A binder for this site must cover aromatic and aliphatic side chains, accommodate the acidic residues among them, and satisfy the backbone of an exposed strand. The target is a ribosomal-protein-alanine N-acetyltransferase from Eubacteriales, and the binder is an 84-residue minibinder. All structures and binding effects here are inferred by computation rather than observed.

Target sequence: MNINLETERLILRNLTPDDYREVFKWCGDPDVARYMVYPVYTKAEDVKAWLETLDPDSPDDYDAGIVLKETGDLIGSGGLYYWEEEDLWTIGYNLRKDQWGNGYAAEMIRAVLELVRSQRDVRGIRGTFARENNRSRRVMEKLGMTYEKDVILTKLDGSSSYPGEEYRRLFR

Starting binder: SSNAKAFLTYEQTIKMAELIIKLYEMKENGEGGKKEIYVPMSKKDYEELKKLLKELKEAAGKENEQEANVKAMLFILHLLHRIY

Co-folded model of the target and the binder:
């Protein structure tokens, strides 16, 4: 979906392939990627290849770059992604490590959720995270989400599996 | 673009597709016991990935191998980032 949103501190826009060097700043950071299912990127060109797969015409993908108004910097990405099997929207987000602890992830998700709810009948949102990832747990809690179940998370290069949790918030 | 061709080899694309498909099938079979195996794709995505894997295996050593690899690889990259 095309995204052009403004919050108190953020501009939210679609990522383009030309953003790849800035996106690599977090996709290539082992501390940011520690709990993600994709492996840490080691080449910026691989990030560009991923950005080329983004489809702004997909009705099921509200995917945004996070721009900090104060600096004009691209500091992260994320959004809402439709999970058809349970009729829920999955939340996702990443921020540069130097931008953690400012509430930007929750601010972005609230704005994107408001957009999705203006265009769709949203039953609820869900998110998954590694049990040890207290930052993601806190973001989920700020969004009014609560524990649903335990899950097994697997990095898709097969390098590791680890315990995780799913949180949800239902609106109906 | 041309960089997508160099990202994964034929063998790497096969291995990653097979892992994702295996995880989905384990989830559907309840192989996590009381814990759900988390797999970042719908049933529709699973069927498409199986189709692309079959096409990629059939392309082995043929003139269309590179095209089949790029197609499967780009679909996998889409799945990897749809999930956070």
């Amino acid at each position: 979906m095309n995204i052009n949103l403004e919050t108190e501190r953020l501009i939210l826009r679609n990522l383009t392939p030309d953003d790849y060097r800035e996106v690599f700043k977090w996709c290539g950071d082992p501390d940011v990627a520690r709990y993600m299912v994709y492996p840490v990127y080691t080449k910026a060109e691989d990030v560009k290849a991923w950005l080329e797969t983004l489809d702004p015409d997909s009705p099921d993908d509200y995917d945004a770059g996070i721009v900090l108004k104060e600096t004009g910097d691209l500091i992260g990405s994320g959004g809402l992604y439709y999970w058809e099997e349970e009729d829920l929207w999955t939340i996702g987000y990443n921020l540069r490590k130097d931008q953690w602890g400012n509430g930007y992830a929750a601010e972005m998700i609230r704005a994107v959720l408001e957009l999705v709810r203006s265009q769709r009948d949203v039953r609820g949102i869900r998110g998954t995270f590694a049990r040890e990832n207290n930052r993601s747990r806190r973001v989920m809690e700020k969004l009014g989400m609560t524990y649903e179940k335990d899950v097994i998370l697997t990095k898709l290069d097969g390098s590791s599996s680890y315990p995780g949790e799913e949180y949800r918030r239902l609106f109906r | 673009s041309s960089n997508a061709k160099a990202f994964l080899t034929y063998e790497q694309t096969i291995k990653m597709a097979e892992l994702i498909i295996k995880l989905y099938e384990m989830k559907e079979n309840g192989e996590g016991g009381k814990k759900e195996i988390y797999v970042p794709m719908s049933k529709k995505d699973y069927e498409e990935l199986k189709k692309l894997l079959k096409e990629l295996k059939e392309a082995a050593g043929k003139e269309n191998e590179q095209e089949a690899n790029v197609k499967a690889m780009l679909f996998i990259l889409h799945l990897l980032h749809r999930i956070y």

Each candidate carries binder mutations made on the reference, the best design so far, and is compared with it. The starting binder is the first reference.

The p.Phe7His/p.Leu80Ala form of the binder is predicted to grip the target more tightly. Histidine at loop position 7 rests against target Asp46, as phenylalanine does. In helix 3, alanine keeps leucine's contact with target Tyr38 but gives up Leu156. A smaller side chain may fit more easily there, though the two effects cannot be separated. This candidate becomes the reference.

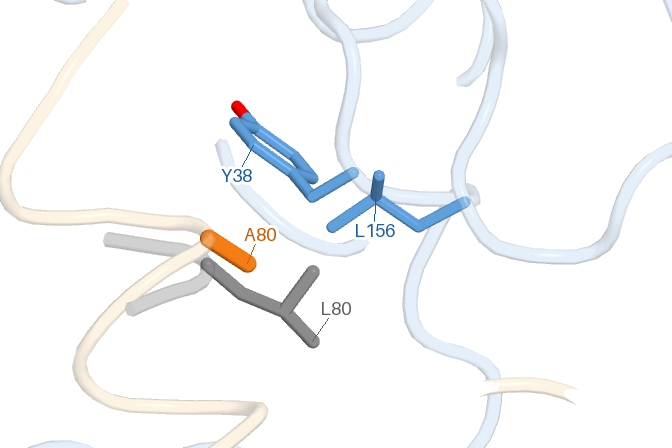
Binder p.Leu80Ala, with the old side chain in gray, the new one in orange, and target Tyr38 and Leu156 in blue. Only one of the repeated predictions is pictured each time, with dashes for its possible hydrogen bonds; the text goes by what most predictions agree on, which may be fewer bonds.

In the p.His7Phe/p.Ile83Asn variant, the binder's modelled hold is essentially unchanged. Phenylalanine reaches target Tyr41 as well as Asp46, while asparagine loses isoleucine's faint contact with target Val37. Binder Arg82 gains a hydrogen bond to the backbone of target Tyr82. Gains and losses may cancel, and the reference stays.

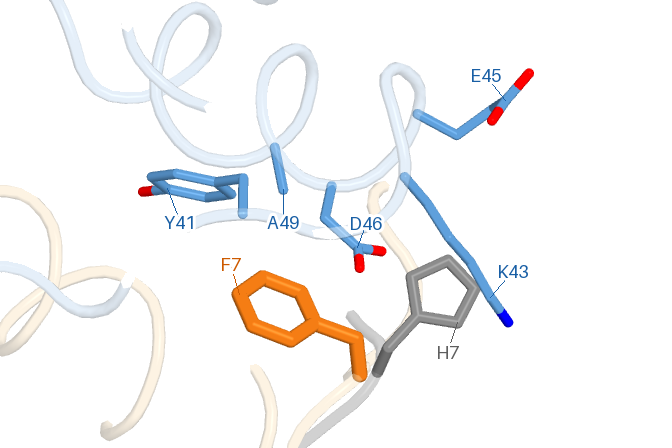
Binder p.His7Phe near target Tyr41, Asp46 and Ala49.

In terms of predicted binding, p.Gly32Trp/p.Leu77Met makes the binder inferior to the reference. Glycine grazes target Ile152, whereas tryptophan finds no steady partner. In helix 3, methionine settles against target Tyr41 but leaves Trp50. Binder Leu19 loses target Leu156, and binder Lys35 and Glu36 lose their packing and backbone bonding, respectively, with target Asp150, suggesting a disturbed binder loop.

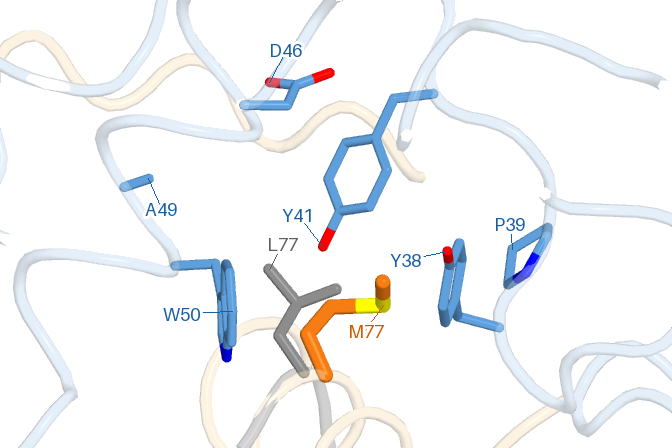
Binder p.Leu77Met among target Tyr38, Tyr41, Ala49 and Trp50.

Once p.Ala6His/p.Leu23Gln is made, the binder is expected to grip more loosely than the reference. Loop position 6 has no stable target contact with either residue. Leu23 in helix 1 lies against target Thr154, and glutamine loses that contact, plausibly because a polar amide replaces nonpolar packing poorly. A new contact between binder Ala80 and target Leu156 does not compensate.

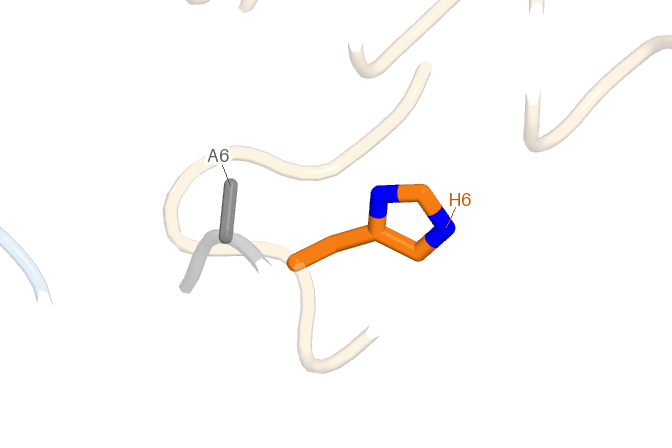
Binder p.Ala6His, with no target residue near enough to draw.

The predicted affinity class for p.Ser1Tyr/p.Ser42His is compromised. The binder's first residue remains unengaged. In the loop before helix 2, serine skims target Trp83 and Glu85, while histidine presses against Trp83 and Glu84. These fuller contacts do not explain the decline.

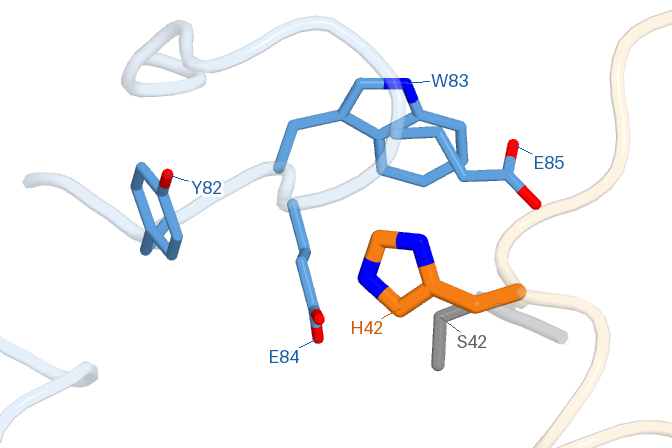
Binder p.Ser42His beside target Trp83, Glu84 and Glu85.

The p.Ser1His/p.Met41Val form is computed to grip the target about as tightly as the reference. Position 1 again has no lasting partner. Valine at loop position 41 retains methionine's light touch on target Trp83 and also brushes Glu85, so the longer side chain seems to add little. Neither mutation is kept.

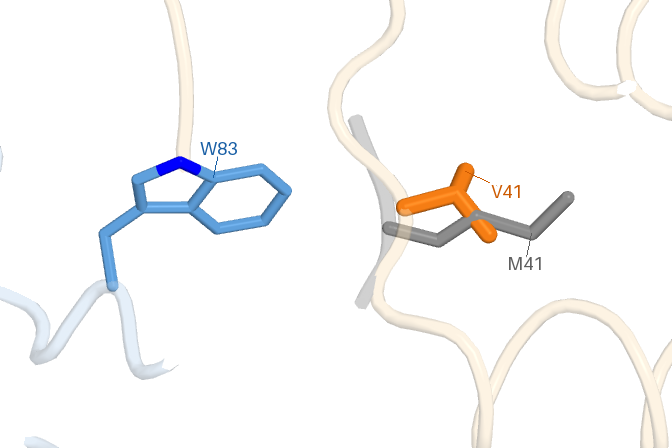
Binder p.Met41Val next to target Trp83.

In the p.His78Lys/p.Tyr84Arg variant, the predicted hold is about the same. Lysine in helix 3 only grazes target Trp50 and Thr53, as histidine does. At the binder's C terminus, tyrosine lies against target Met36, Tyr81 and Gly92, and arginine against Gly92 and Tyr93. Its long chain and flat guanidinium group may stand in for the ring. The reference is retained.

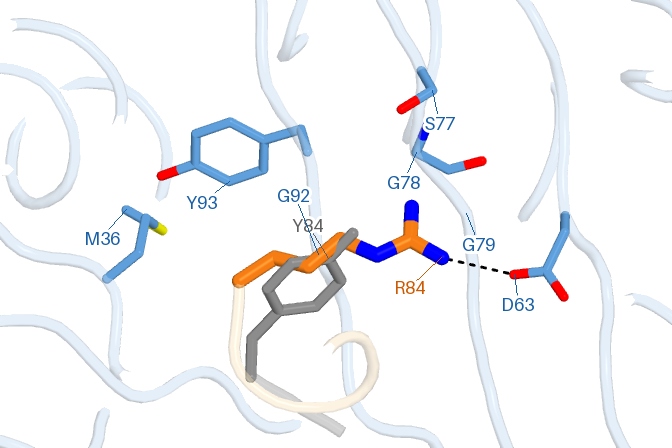
Binder p.Tyr84Arg with target Met36, Asp63, Gly92 and Tyr93.

For target binding, p.Gly32Tyr/p.Tyr38Ser is predicted to leave the binder inferior to the reference. Serine keeps the backbone pairing with target Ile152 and the contact with Val151, but loses the ring's packing on Thr128 and Leu153, a likely cost. Binder Leu19 also leaves target Leu156, and binder Glu36 loses its backbone bond to target Asp150. New contacts from binder Tyr32 to target Ile152 and binder Ser42 to target Glu84 are not enough.

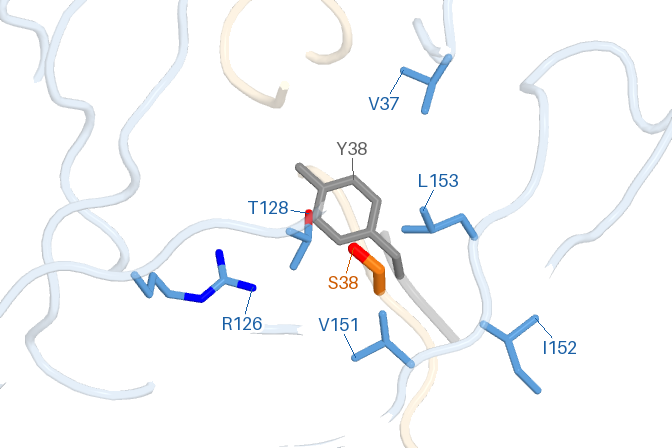
Binder p.Tyr38Ser facing target Thr128, Val151, Ile152 and Leu153.

With p.His7Tyr/p.His78Leu in place, the binder is expected to grip far more loosely. In the reference, His7 sits against target Asp46 and His78 lightly meets target Trp50 and Thr53. The candidate cannot be placed reliably on the target, so there are no trustworthy new contacts to show which mutation is responsible.

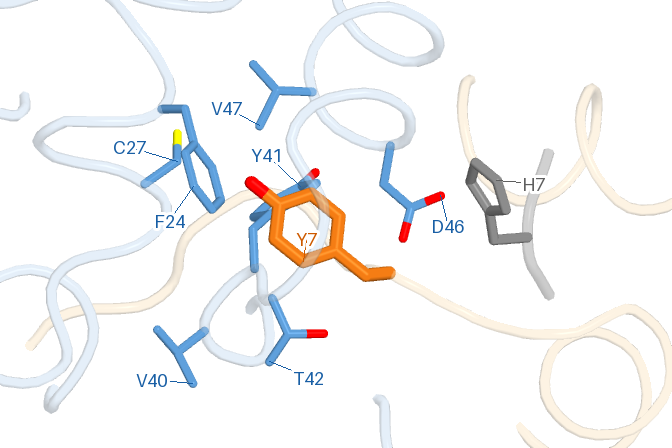
Binder p.His7Tyr laid onto the reference pose, near target Tyr41, Thr42 and Asp46.

Computed affinity class for p.Lys35Ala/p.His78Lys: improved. Binder Lys35 puts a positive charge near target Arg131. Alanine removes it, keeps the packing on target Asp150 and Ile152, and adds Val151. Position 78 retains its faint contacts with target Trp50 and Thr53. Relief of repulsion is a plausible explanation, although p.Lys35Ala is not tested alone. Both mutations enter the reference.

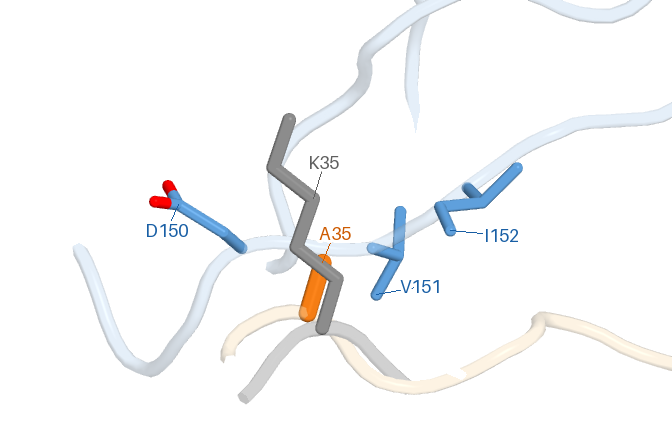
Binder p.Lys35Ala against target Asp150, Val151 and Ile152.

The p.Glu36Met/p.Ala80Val form is predicted to grip far less tightly. Uncharged methionine forfeits the salt bridge to target Lys149, and its backbone pairs with Ile152 but no longer with Asp150. Valine adds target Val37 and Leu156 to alanine's contact with Tyr38, yet binder Met16 loses target Asp157 and binder Tyr84 loses target Met36. Lost polar bonds and crowding at position 80 could both contribute.

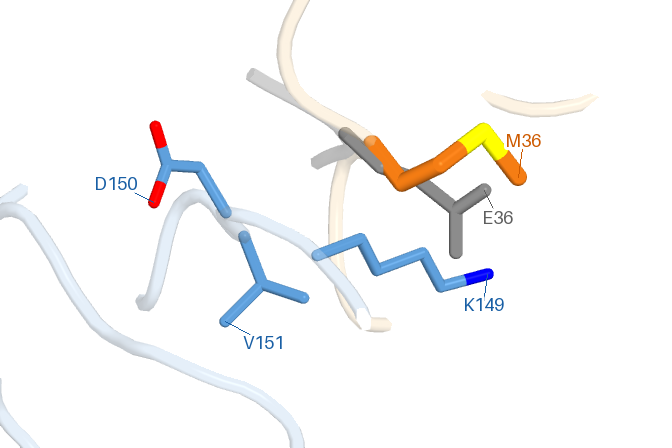
Binder p.Glu36Met alongside target Lys149, Asp150 and Val151.

In the p.Leu19Phe/p.Ala35Gly variant, the modelled hold is weaker. Phenylalanine in helix 1 extends leucine's contact with target Leu156 to Thr154 and Gly158. Glycine only skims target Asp150, Val151 and Ile152, where alanine packs. Removing the methyl group may loosen this loop, or the larger ring may fit poorly despite its reach.

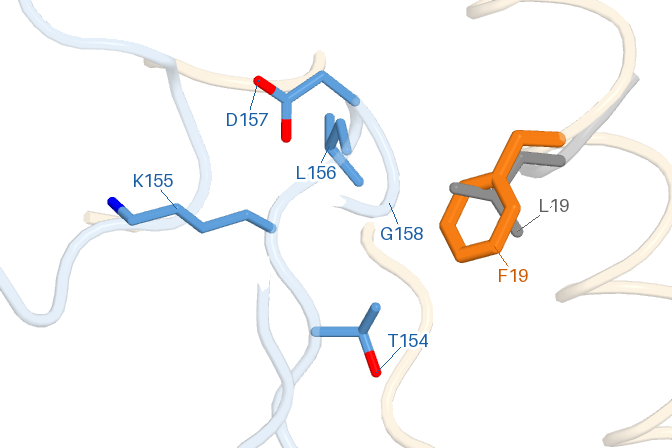
Binder p.Leu19Phe near target Thr154, Leu156 and Gly158.

In terms of computed binding, p.Lys5Arg/p.Leu23Gln puts the binder below the reference. Where lysine grazes target Asp46, arginine forms a backbone hydrogen bond, but it also lies against the like-charged target Lys43. Glutamine again loses target Thr154 and merely brushes Trp83. The binder shifts, its His7 moving from target Asp46 to Pro39 and Tyr41, and its Met16 leaving target Asp157. The repeated decline with glutamine suggests that Leu23 matters.

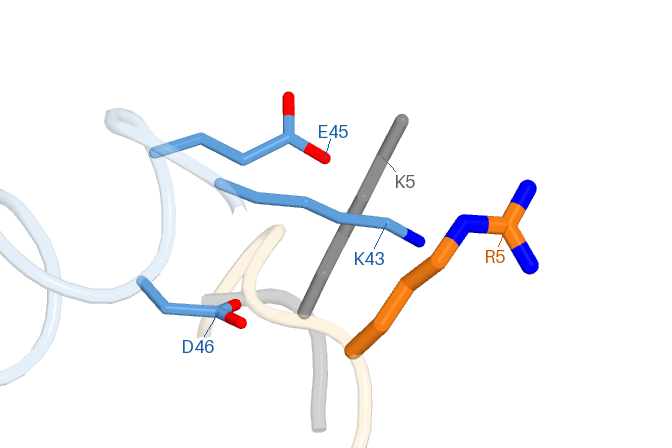
Binder p.Lys5Arg with target Lys43, Glu45 and Asp46.

Once p.Ala35Lys/p.Glu36Ser is made, the predicted grip is looser than that of the reference. Lysine brings positive charge back near target Arg131 and keeps only Ile152 among alanine's packing partners. Serine preserves the backbone pairing but replaces the salt bridge to target Lys149 with a hydrogen bond and packing. Both mutations plausibly worsen the charge match with these basic residues.

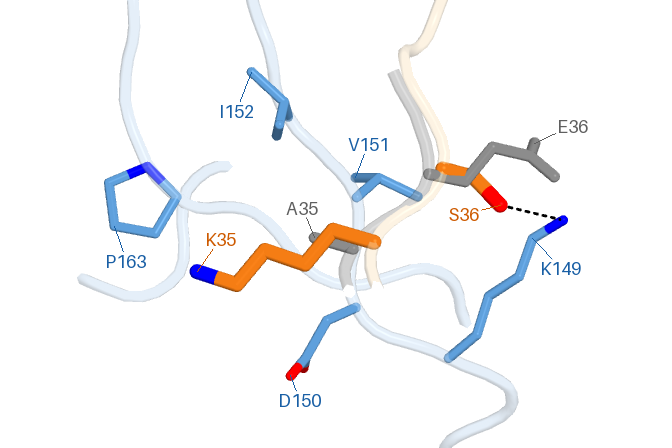
Binder p.Ala35Lys/p.Glu36Ser along target Lys149, Asp150, Val151 and Ile152.

The expected affinity class for p.Ala35Met/p.Ile83Leu is compromised. Methionine keeps alanine's contacts along the target strand and reaches target Pro163. Near the binder's C terminus, leucine meets target Thr90 instead of Val37. Isoleucine's branching may suit that spot better, but the contacts give no clear cause, particularly as the candidate with asparagine there ties with its reference.

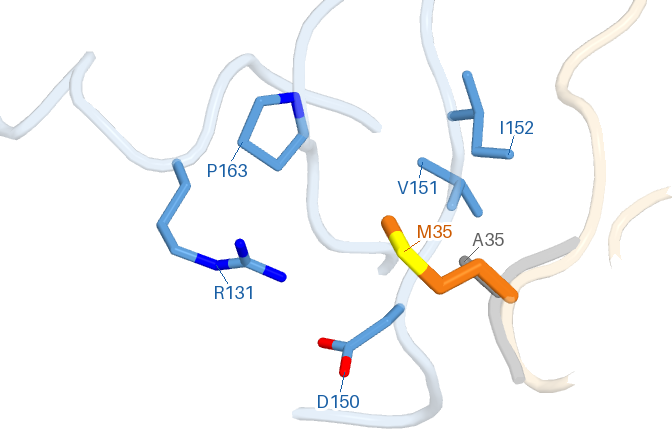
Binder p.Ala35Met among target Arg131, Asp150, Ile152 and Pro163.

The p.Met16Val/p.Tyr84Ser form grips the target less tightly in the model. Valine in helix 1 keeps target Leu156 but falls short of Asp157. In the current reference, binder Tyr84 nestles against target Met36, Gly92, Tyr93 and Asn94, whereas serine makes only glancing contacts in that region. Both side chains shrink, so reduced packing is the likely cost.

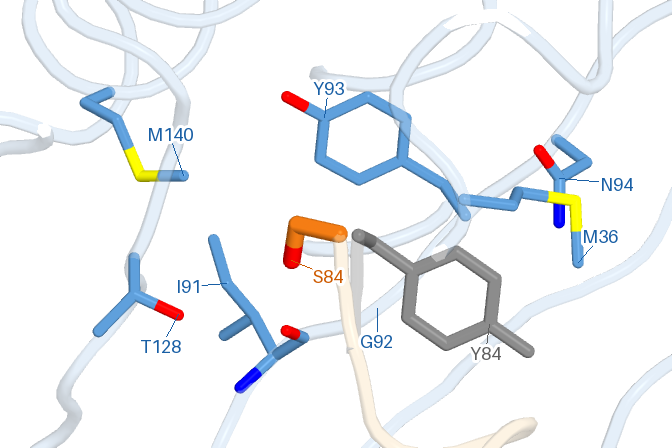
Binder p.Tyr84Ser near target Met36, Gly92, Tyr93 and Asn94.

In the p.His7Phe/p.Ile20Met variant, the binder's predicted hold is stronger. Phenylalanine gives up histidine's hydrogen bond to target Asp46 but lies across Tyr41, Asp46 and Ala49. Methionine in helix 1 covers target Leu156, as isoleucine does. Binder Met16 gains packing with target Pro39, and binder Lys78 with target Thr53. Broader nonpolar contact may outweigh the lost bond, though neither mutation can be credited alone. Both are carried forward.

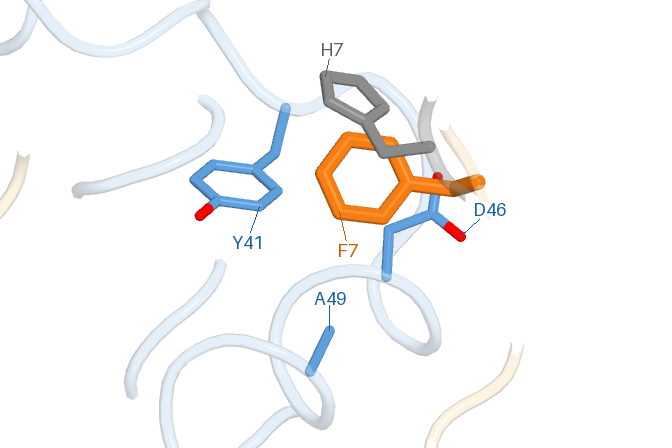
Binder p.His7Phe against target Tyr41, Asp46 and Ala49.

For binding the target, p.Ala4Tyr/p.Leu23Ser is predicted to make the binder far inferior to the reference. Tyrosine keeps target Ala49 but trades a backbone hydrogen bond with Glu52 for a hydrogen bond and packing with Asp46. Serine loses target Thr154. The binder repositions, and its Phe7, Met16 and Leu19 leave target Ala49, Pro39 and Leu156, respectively. New contacts, including a salt bridge from binder Lys27 to target Glu86, apparently cannot replace that packing.

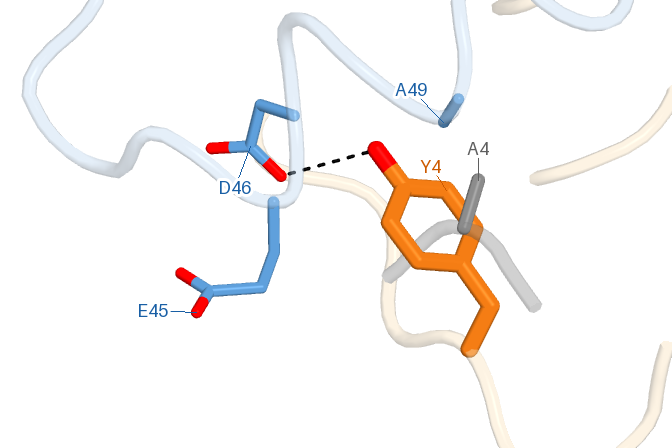
Binder p.Ala4Tyr, with the old binder laid onto the new pose, near target Glu45, Asp46 and Ala49.

The best design overall is the p.His7Phe/p.Ile20Met candidate. Because position 7 returns to phenylalanine, it differs from the start by p.Ile20Met/p.Lys35Ala/p.His78Lys/p.Leu80Ala. Its predicted binding is far better than that of the start, and its interface is modelled with confidence.

Final binder: SSNAKAFLTYEQTIKMAELMIKLYEMKENGEGGKAEIYVPMSKKDYEELKKLLKELKEAAGKENEQEANVKAMLFILKLAHRIY

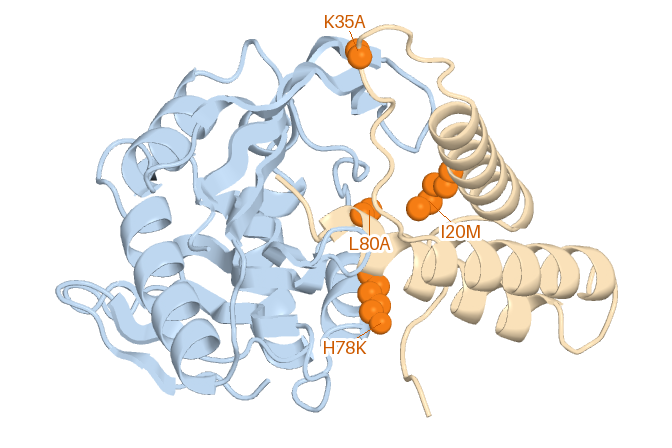
The whole final complex, with the target in pale blue, the binder in pale orange and side chains that differ from the start as orange spheres.

The predictions favor a binder loop that pairs with the backbone of target Asp150 and Ile152, with a small neutral Ala35, an acidic Glu36 facing target Lys149, and an aromatic Tyr38 over target Thr128, Val151 and Leu153. In helix 1, they favor nonpolar Met16, Leu19 and Met20 around target Leu156, and Leu23 on target Thr154.

Elsewhere in the favored binder, Phe7 covers target Tyr41 and Ala49, and a small Ala80 meets target Tyr38. Binder His81 hydrogen-bonds to target Tyr41, and binder Arg82 forms a salt bridge with target Asp61, though neither is varied here. Position 84 appears to need a large side chain, either tyrosine or arginine.

Since the mutations come in pairs, these preferences remain inferences. The predictions argue most consistently against a polar residue at binder position 23, a positive charge at 35 and loss of the acid at 36. They also caution against bulky rings at 32 and against trimming 38 or 84 to serine.